The target is an inner membrane protein from Enterobacterales, possibly a single domain of it.

Target sequence: MPLIPLREVAGWEHDLHAAMNNIQDEIDLVGESAASIDAYAATDPAECFAVLSEYFFSAPELFAPRFPALWQRFCHFYRQDPLARRRENGLQDEGDRRIVH

Starting minibinder sequence: PSREERLRERSEHLYRFFLRQLREQGIEADEDELEARKRAIVEEALEELKGVESDREFHRVSGKARARIQMMFAAVFQAANA

The two are predicted to dock like this:
């Protein structure tokens, strides 16, 4: 497990294992090639953390609704909110387009 | 691909992904130092891989290497966003 305060380790382990089970259930249902998250995420907690860290930055709109407890933990861990950042950029772009005319 | 090739590629992929995130966020870091640390992590993992004979152990060794790379970048993000 990465740099996580000792008092938070049990909660992280619980939430990571729940995510691993959720990911494995999708793989079992649709197969690895059709699954939405890299199957390595279901193989080991460290791989799960690493794969979900990629999605944290690259696909926050996929991550946040699917794993809301982990989403909050990742935002605190990385001290940023990529979903809010994307919404601000998207709103700014739409506003600029409508305002600029 | 061999276990060695898979470990190298998955580690390199994660490294390049995080480096891109730093650049996109405008966070400056000593990229030569980061690459040297990534190389050391991968070399240690490849040495550990020599004793691995199961997929379960492969995922443990690979996951450990990728976690070490992630932790390296997490420290940079945490310092920049303190």
């Amino acid at each position: 497990m990465p740099l996580i305060p000792l008092r938070e380790v049990a909660g992280w382990e619980h939430d990571l294992h729940a995510a691993m089970n959720n990911i494995q259930d999708e793989i079992d249902l649709v197969g690895e090639s059709a699954a939405s998250i890299d199957a390595y995420a279901a193989t080991d907690p460290a791989e799960c953390f690493a794969v979900l860290s990629e999605y944290f930055f690259s696909a926050p709109e996929l991550f946040a609704p699917r794993f809301p407890a982990l989403w909050q933990r990742f935002c605190h861990f990385y001290r940023q909110d990529p979903l809010a950042r994307r919404r601000e950029n998207g709103l700014q772009d739409e506003g600029d387009r409508r305002i600029v005319h | 691909p061999s276990r060695e090739e898979r470990l190298r590629e998955r580690s390199e992929h994660l490294y390049r992904f995080f480096l891109r995130q730093l650049r996109e966020q405008g966070i400056e870091a000593d990229e030569d130092e980061l690459e040297a640390r990534k190389r050391a992590i991968v070399e240690e993992a490849l040495e550990e891989l020599k004793g691995v004979e199961s997929d379960r152990e492969f995922h443990r060794v690979s996951g450990k290497a990728r976690a070490r790379i992630q932790m390296m970048f997490a420290a940079v993000f945490q310092a920049a966003n303190a």

Every structure and every effect on binding described here is a computer prediction, not a measurement.

## Round 1: R6E

R6E, in the binder's first helix, is computed to be favorable and becomes the baseline. Glu6 keeps the arginine's hydrogen bond to target Tyr40 and also rests against that residue. Elsewhere, binder Ala74 gains contact with target Tyr78, while binder Arg10 loses its salt bridge to target Glu47. The added packing may outweigh that loss.

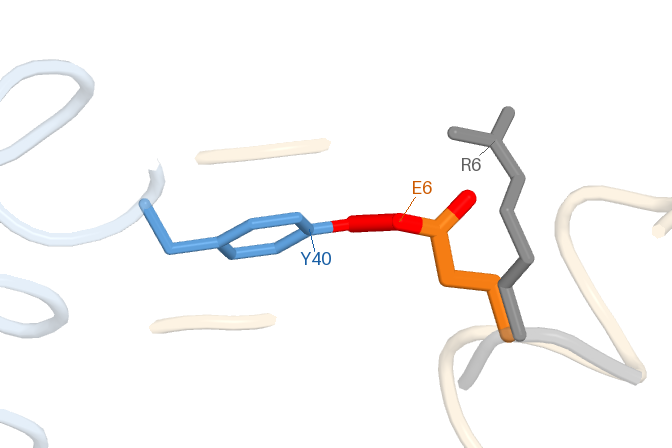
R6E beside target Tyr40, with the old side chain in gray, the new one in orange and the target in blue. Dashes in these pictures mark polar contacts in a single prediction; only those that persist from model to model count as bonds in the text.

## Round 2: Q25E

Q25E, farther along helix 1, is computed to be strongly unfavorable. Gln25 hydrogen-bonds to target Gln80 and lies against target Arg85, but with glutamate the binder cannot be placed reliably. The side chains are similar in shape, so the new charge or the loss of the amide's hydrogen-bond donor is the likely problem.

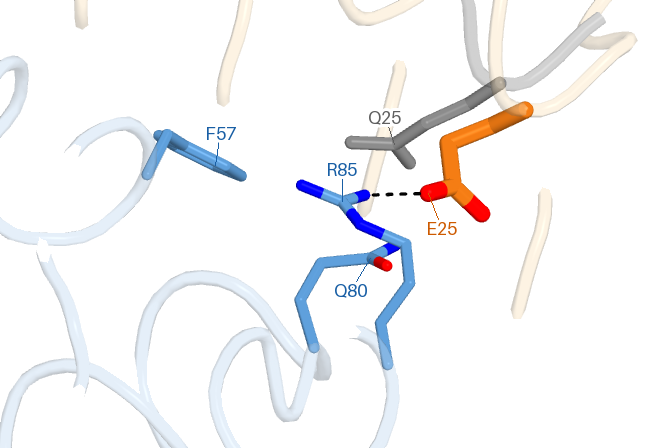
Q25E with target Phe57, Gln80 and Arg85.

## Round 3: E6V+L14H

The helix 1 pair E6V+L14H is computed to be unfavorable. Val6 lets go of target Tyr40. His14 keeps the leucine's contact with target Glu54, adds a hydrogen bond to it and reaches target Ala50. However, binder His13 loses its own bond to Glu54, and binder Arg10 and Phe58 part from target Asp38 and Tyr40, respectively. The new bond seems a poor trade.

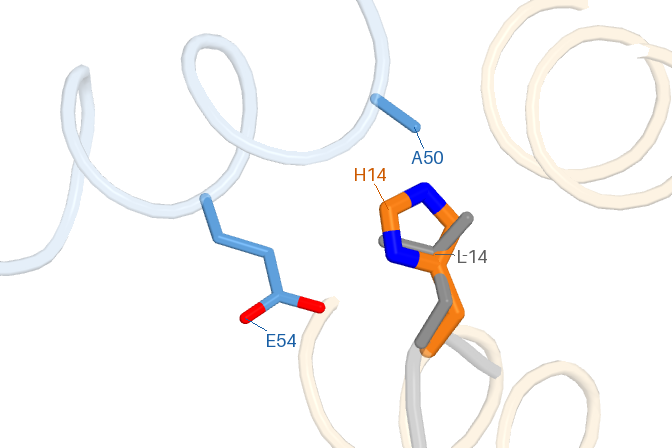
L14H next to target Ala50 and Glu54.

## Round 4: L14N+Q78V

L14N+Q78V is computed to be neutral, so the baseline stays. Asn14 only grazes target Ala50 and Glu54. In helix 3, Val78 still touches target Arg79 but gives up the glutamine's hydrogen bonds to that residue and the target's Phe77 backbone. Among other shifts, binder His59 gains a hydrogen bond to target Glu47, which may help offset the losses.

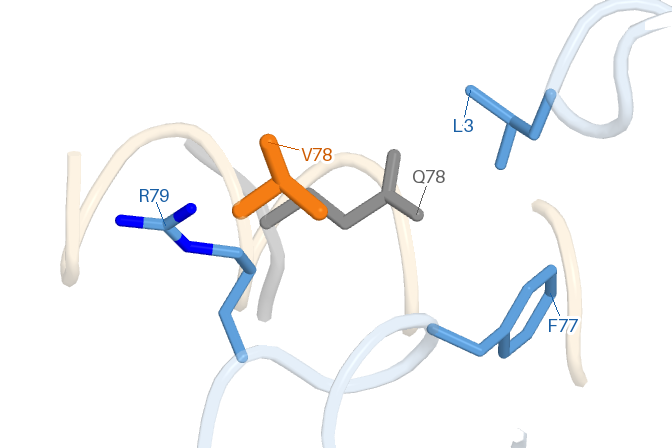
Q78V among target Leu3, Phe77 and Arg79.

## Round 5: S62P

In helix 3, S62P is computed to be highly unfavorable. Ser62 hydrogen-bonds to target Glu47, whereas proline merely brushes target Tyr40, and binder Phe58, Arg66 and Ala74 all lose packing. Proline lacks both the hydroxyl and the backbone NH that a helix relies on, so it probably disturbs more than its own site.

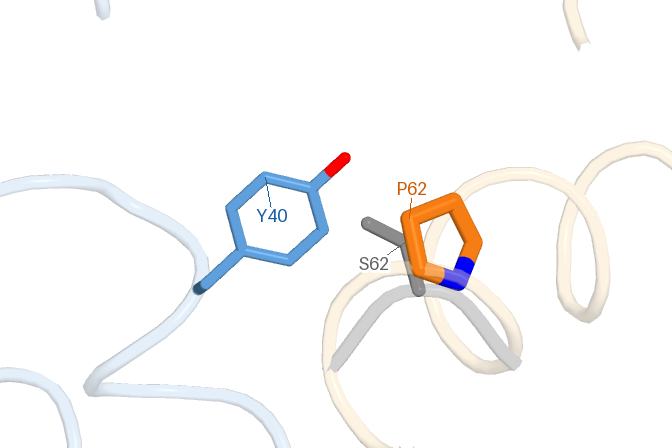
S62P near target Tyr40, with the old binder laid onto the new pose.

## Round 6: G63Y+Q78Y

G63Y+Q78Y, both in helix 3, is computed to be strongly unfavorable. In the baseline, the Gly63 backbone hydrogen-bonds to target Glu47, and Gln78 bonds to target Phe77 and Arg79. The variant has no trustworthy binding position. A tyrosine may not fit where glycine comes so close to the target, though either mutation could be responsible.

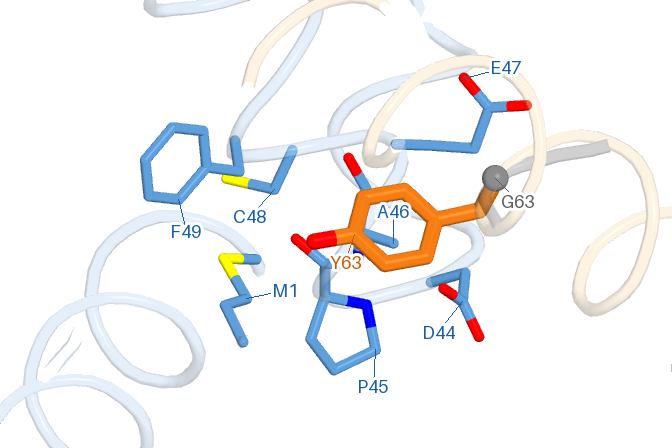
G63Y laid onto the earlier design's pose, near target Asp44, Ala46, Glu47 and Phe49.

## Round 7: F17K+M71A

The combination F17K+M71A is computed to be very unfavorable. In helix 1, Phe17 spans target Glu54, Phe57 and Ser58; lysine reaches only Glu54, forming a salt bridge while binder His13 and Arg66 lose their links to it. In helix 3, Met71 nestles against target Leu3, Phe49 and Phe77; alanine touches only target Pro2. Both mutations remove hydrophobic packing, which the new charge pair apparently cannot replace.

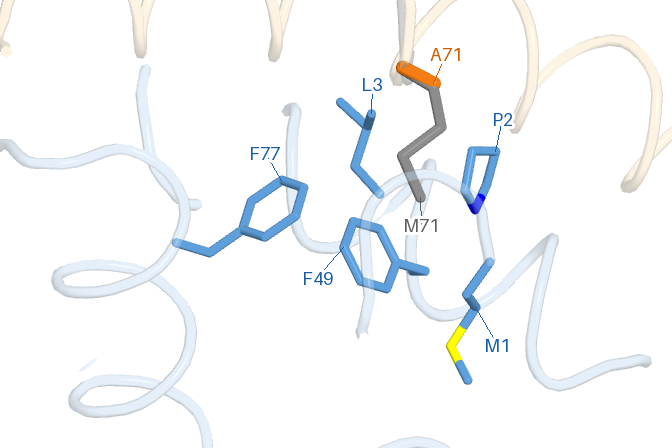
M71A with target Pro2, Leu3, Phe49 and Phe77.

## Round 8: Q21I+A74F

Q21I+A74F is computed to be unfavorable by a wide margin. Ile21, in helix 1, contacts target Phe57 as the glutamine does. Phe74 keeps the alanine's contact with target Phe77 but not Tyr78, and binder Gln78 and Asn81 lose hydrogen bonds to the target's Tyr78–Arg79 stretch. The bulky ring may prop the end of helix 3 away from the surface.

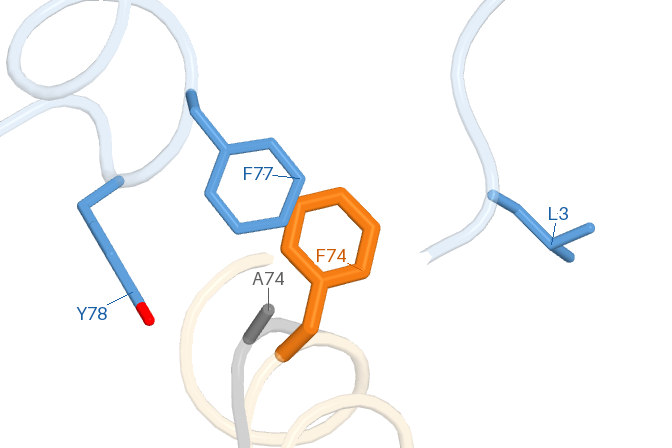
A74F beside target Leu3, Phe77 and Tyr78.

## Round 9: A74G+Q78R

A74G+Q78R is computed to be favorable, and both mutations join the baseline. Gly74 only skims target Phe77 and Tyr78, where alanine packs. Arg78 keeps the glutamine's hydrogen bonds, adds one to the backbone of target His76 and lies against target Phe77. Its long, donor-rich side chain may compensate for sitting near the positive charge of target Arg79, though the glycine could contribute too.

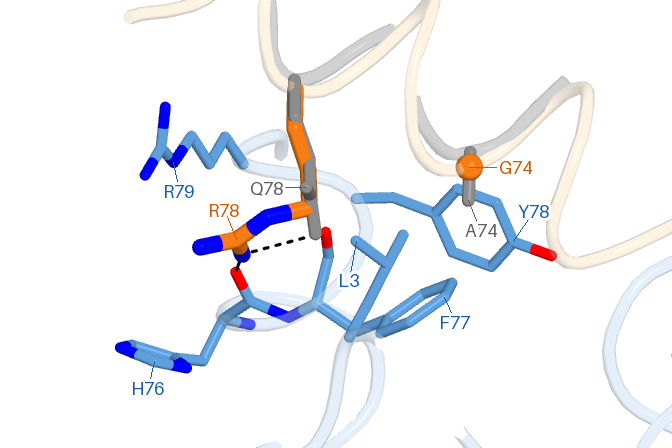
A74G+Q78R with target His76, Phe77, Tyr78 and Arg79.

## Round 10: R60K

R60K, in helix 3, is computed to be neutral and is not kept. Arg60 hardly reaches target Asp44, while lysine forms a salt bridge with it. At the edge of an interface, competition from water can leave such a pair worth little.

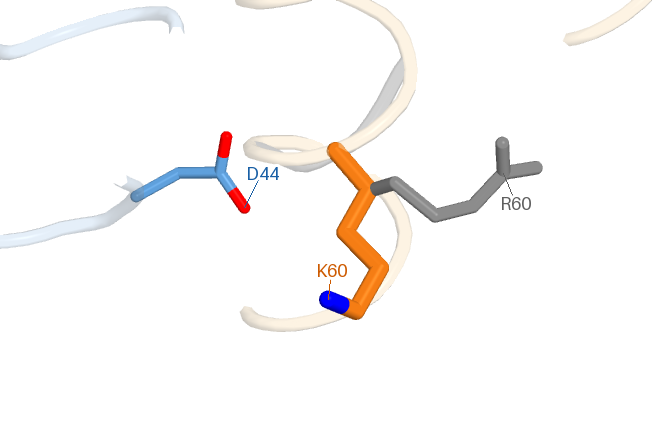
R60K next to target Asp44.

## Round 11: A82S

At the binder's C-terminus, A82S is computed to make no real difference, and alanine stays. Either residue has only glancing contact with target Arg79, so the added hydroxyl seems to have little to do.

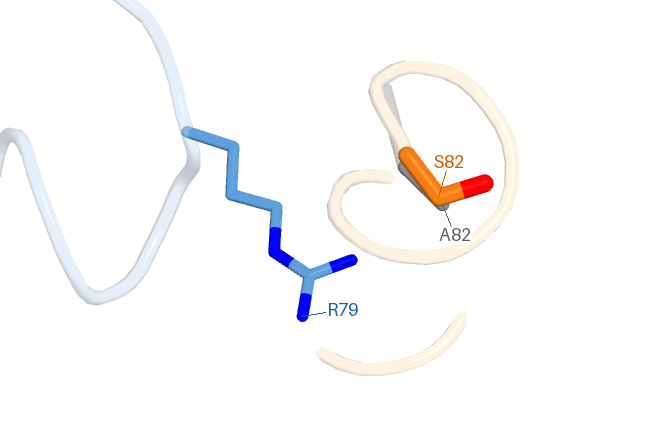
A82S next to target Arg79.

## Round 12: R78W+N81R

R78W+N81R, at the end of helix 3, is computed to be strongly unfavorable. Trp78 lies against target His76 and Arg79 but lacks the arginine's hydrogen bonds to the target backbone at His76 and Phe77. Arg81 drops the asparagine's bond to the backbone of target Tyr78 and brings a positive charge near target Arg85. Lost bonds and repulsion could both matter.

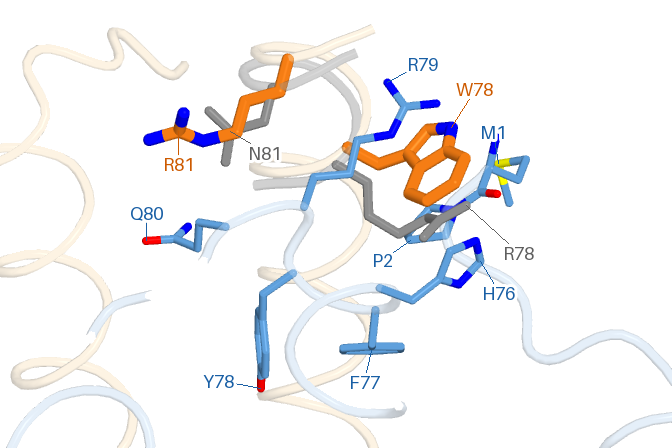
R78W+N81R along the target stretch from His76 to Gln80.

## Round 13: H13W+R78E

The pair H13W+R78E is computed to be highly unfavorable. It replaces His13 in helix 1, which hydrogen-bonds to target Glu54, along with Arg78, and no dependable complex emerges. Glutamate might seem a match for target Arg79, but it cannot donate hydrogen bonds to backbone carbonyls as arginine can. Its effect cannot be separated from the tryptophan's.

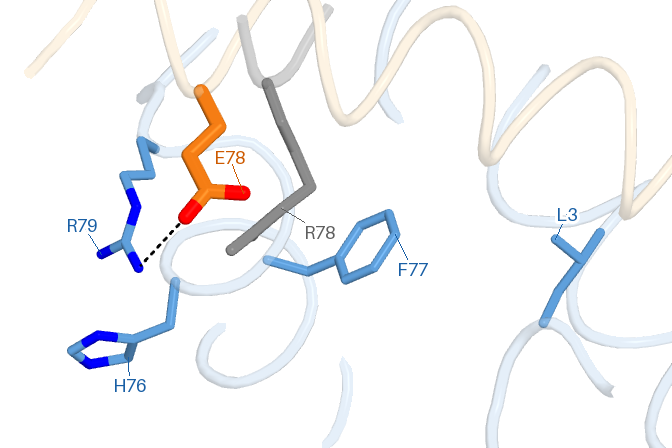
R78E with target Leu3, His76, Phe77 and Arg79.

## Round 14: E6I+F18S

In helix 1, E6I+F18S is computed to be favorable and becomes the baseline. Ile6 trades a hydrogen bond to target Tyr40 for faint contact, and Ser18 gives up the phenylalanine's packing against target Ser53, Phe57 and Tyr78. Binder Gln70 also loses hydrogen bonds. Binder Arg10 does regain its salt bridge to target Glu47, but the contacts do not readily explain the improvement.

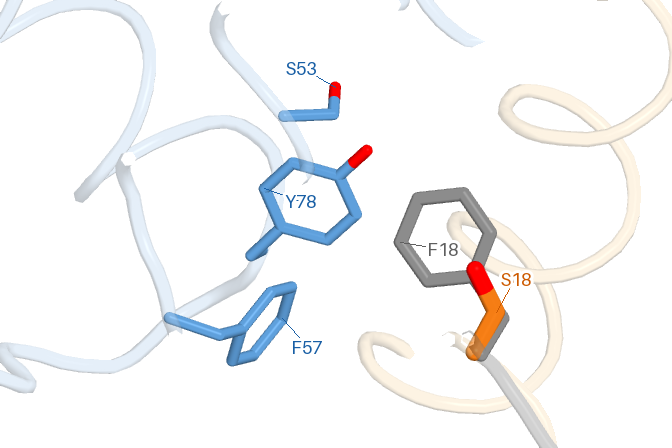
F18S with target Ser53, Phe57 and Tyr78.

## Round 15: A82I

A82I is computed to be unfavorable. Like alanine, the terminal isoleucine scarcely meets target Arg79. The losses lie elsewhere: binder Arg10, His59 and Arg78 lose contacts with target Asp38, Tyr40 and His76, respectively. Nothing at position 82 itself shows why.

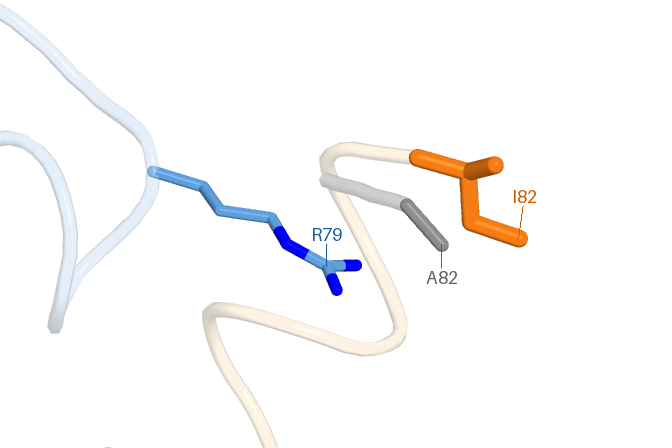
A82I beside target Arg79.

## Round 16: R10E+F17I

R10E+F17I, both in helix 1, is computed to be very unfavorable. Arg10 forms salt bridges with target Asp38 and Glu47, and Phe17 covers target Glu54, Phe57 and Ser58; without them, the binder's placement is uncertain. Pointing a glutamate at acidic residues plausibly causes repulsion, and removing the ring may add to the cost.

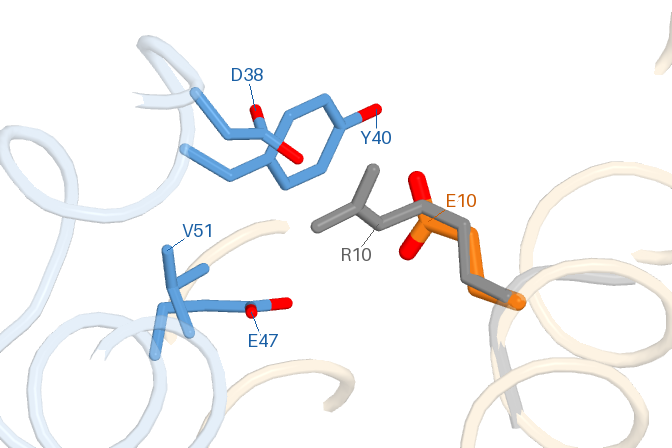
R10E laid onto the earlier design's pose, with target Asp38, Tyr40, Glu47 and Val51.

## Round 17: F17I+R60M

F17I+R60M is computed to be unfavorable. Ile17 retains contact with target Glu54 but not Phe57 or Ser58, while Met60, like the arginine, only grazes target Asp44. Binder Arg10 loses its salt bridges and binder His13 its hydrogen bond. The missing ring is the likelier cause, although the mutation is not tested alone.

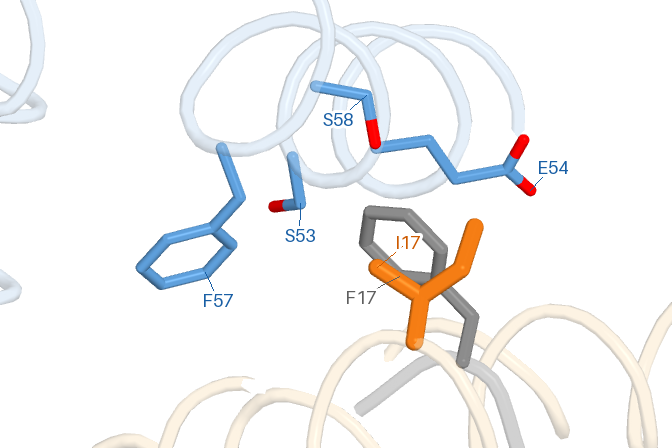
F17I with target Ser53, Glu54, Phe57 and Ser58.

## Round 18: R66I+N81L

The helix 3 pair R66I+N81L is computed to be strongly unfavorable. Arg66 bridges target Glu47 and Glu54, and Asn81 hydrogen-bonds to the target backbone at Tyr78 and Arg79. The variant docks differently, with Ile66 against target Phe77 and Leu81 lacking a consistent partner. Nonpolar side chains cannot supply the polar links that probably orient this helix.

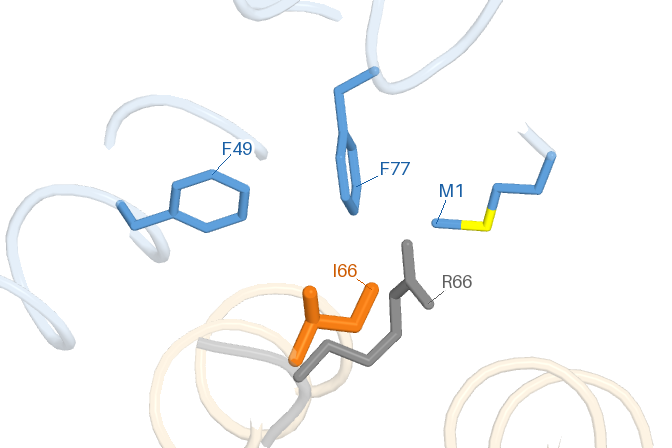
R66I with target Met1, Phe49 and Phe77, the old binder laid onto the new pose.

## Round 19: R10M+R66K

R10M+R66K is computed to be unfavorable by a large margin. The arginines' salt bridges to target Asp38, Glu47 and Glu54 give way to a different binding arrangement, with Met10 on target Met1 and Lys66 on target Phe77. Keeping a positive charge at position 66 appears insufficient, at least when Arg10 is also gone.

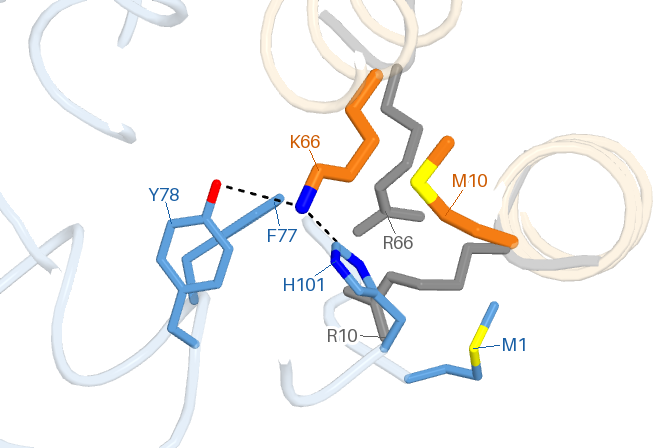
R10M+R66K with target Met1, Phe77, Tyr78 and His101, the old binder laid onto the new pose.

The best design is the baseline from round 14, which carries E6I+F18S on top of A74G+Q78R. Relative to the start that is R6I+F18S+A74G+Q78R, a combination computed to be far more favorable, with a confidently predicted interface.

Final sequence: PSREEILRERSEHLYRFSLRQLREQGIEADEDELEARKRAIVEEALEELKGVESDREFHRVSGKARARIQMMFGAVFRAANA

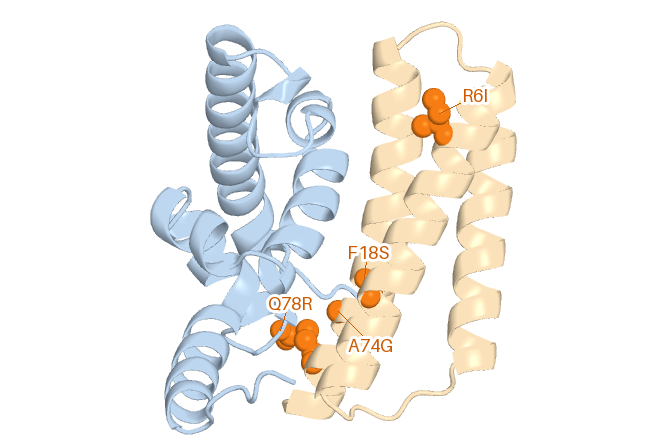
The final complex, with the target in pale blue, the binder in pale orange and side chains that differ from the start as orange spheres.

Against this target, the predictions favor positive and hydrogen-bonding side chains facing the acidic patch of Asp38, Glu47 and Glu54. On the binder, that means arginines at 10 and 66, supported by His13, Ser62 and the backbone of Gly63. They also favor large hydrophobic residues at particular spots: binder Phe17 against target Phe57, and binder Met71 against target Leu3, Ile4, Phe49 and Phe77. Binder Phe58 and His59 cover target Tyr40, and binder Phe77 meets target Phe57 and Tyr78, though no round tests these positions.

Along the target's His76–Gln80 stretch, the favored binder residues are hydrogen-bond donors, namely Gln25, Arg78 and Asn81, with a small residue at 74. Positions 6 and 18 can do without close contact, and the changes tried at 60 and 82 bring no predicted gain.

The clearest things to avoid are glutamate at 25 and proline at 62, followed by isoleucine at 82. With less certainty, because the mutations come in pairs, the predictions also disfavor replacing Arg10, Phe17, Arg66, Met71 or Asn81, and placing aromatic rings at 63, 74 or 78.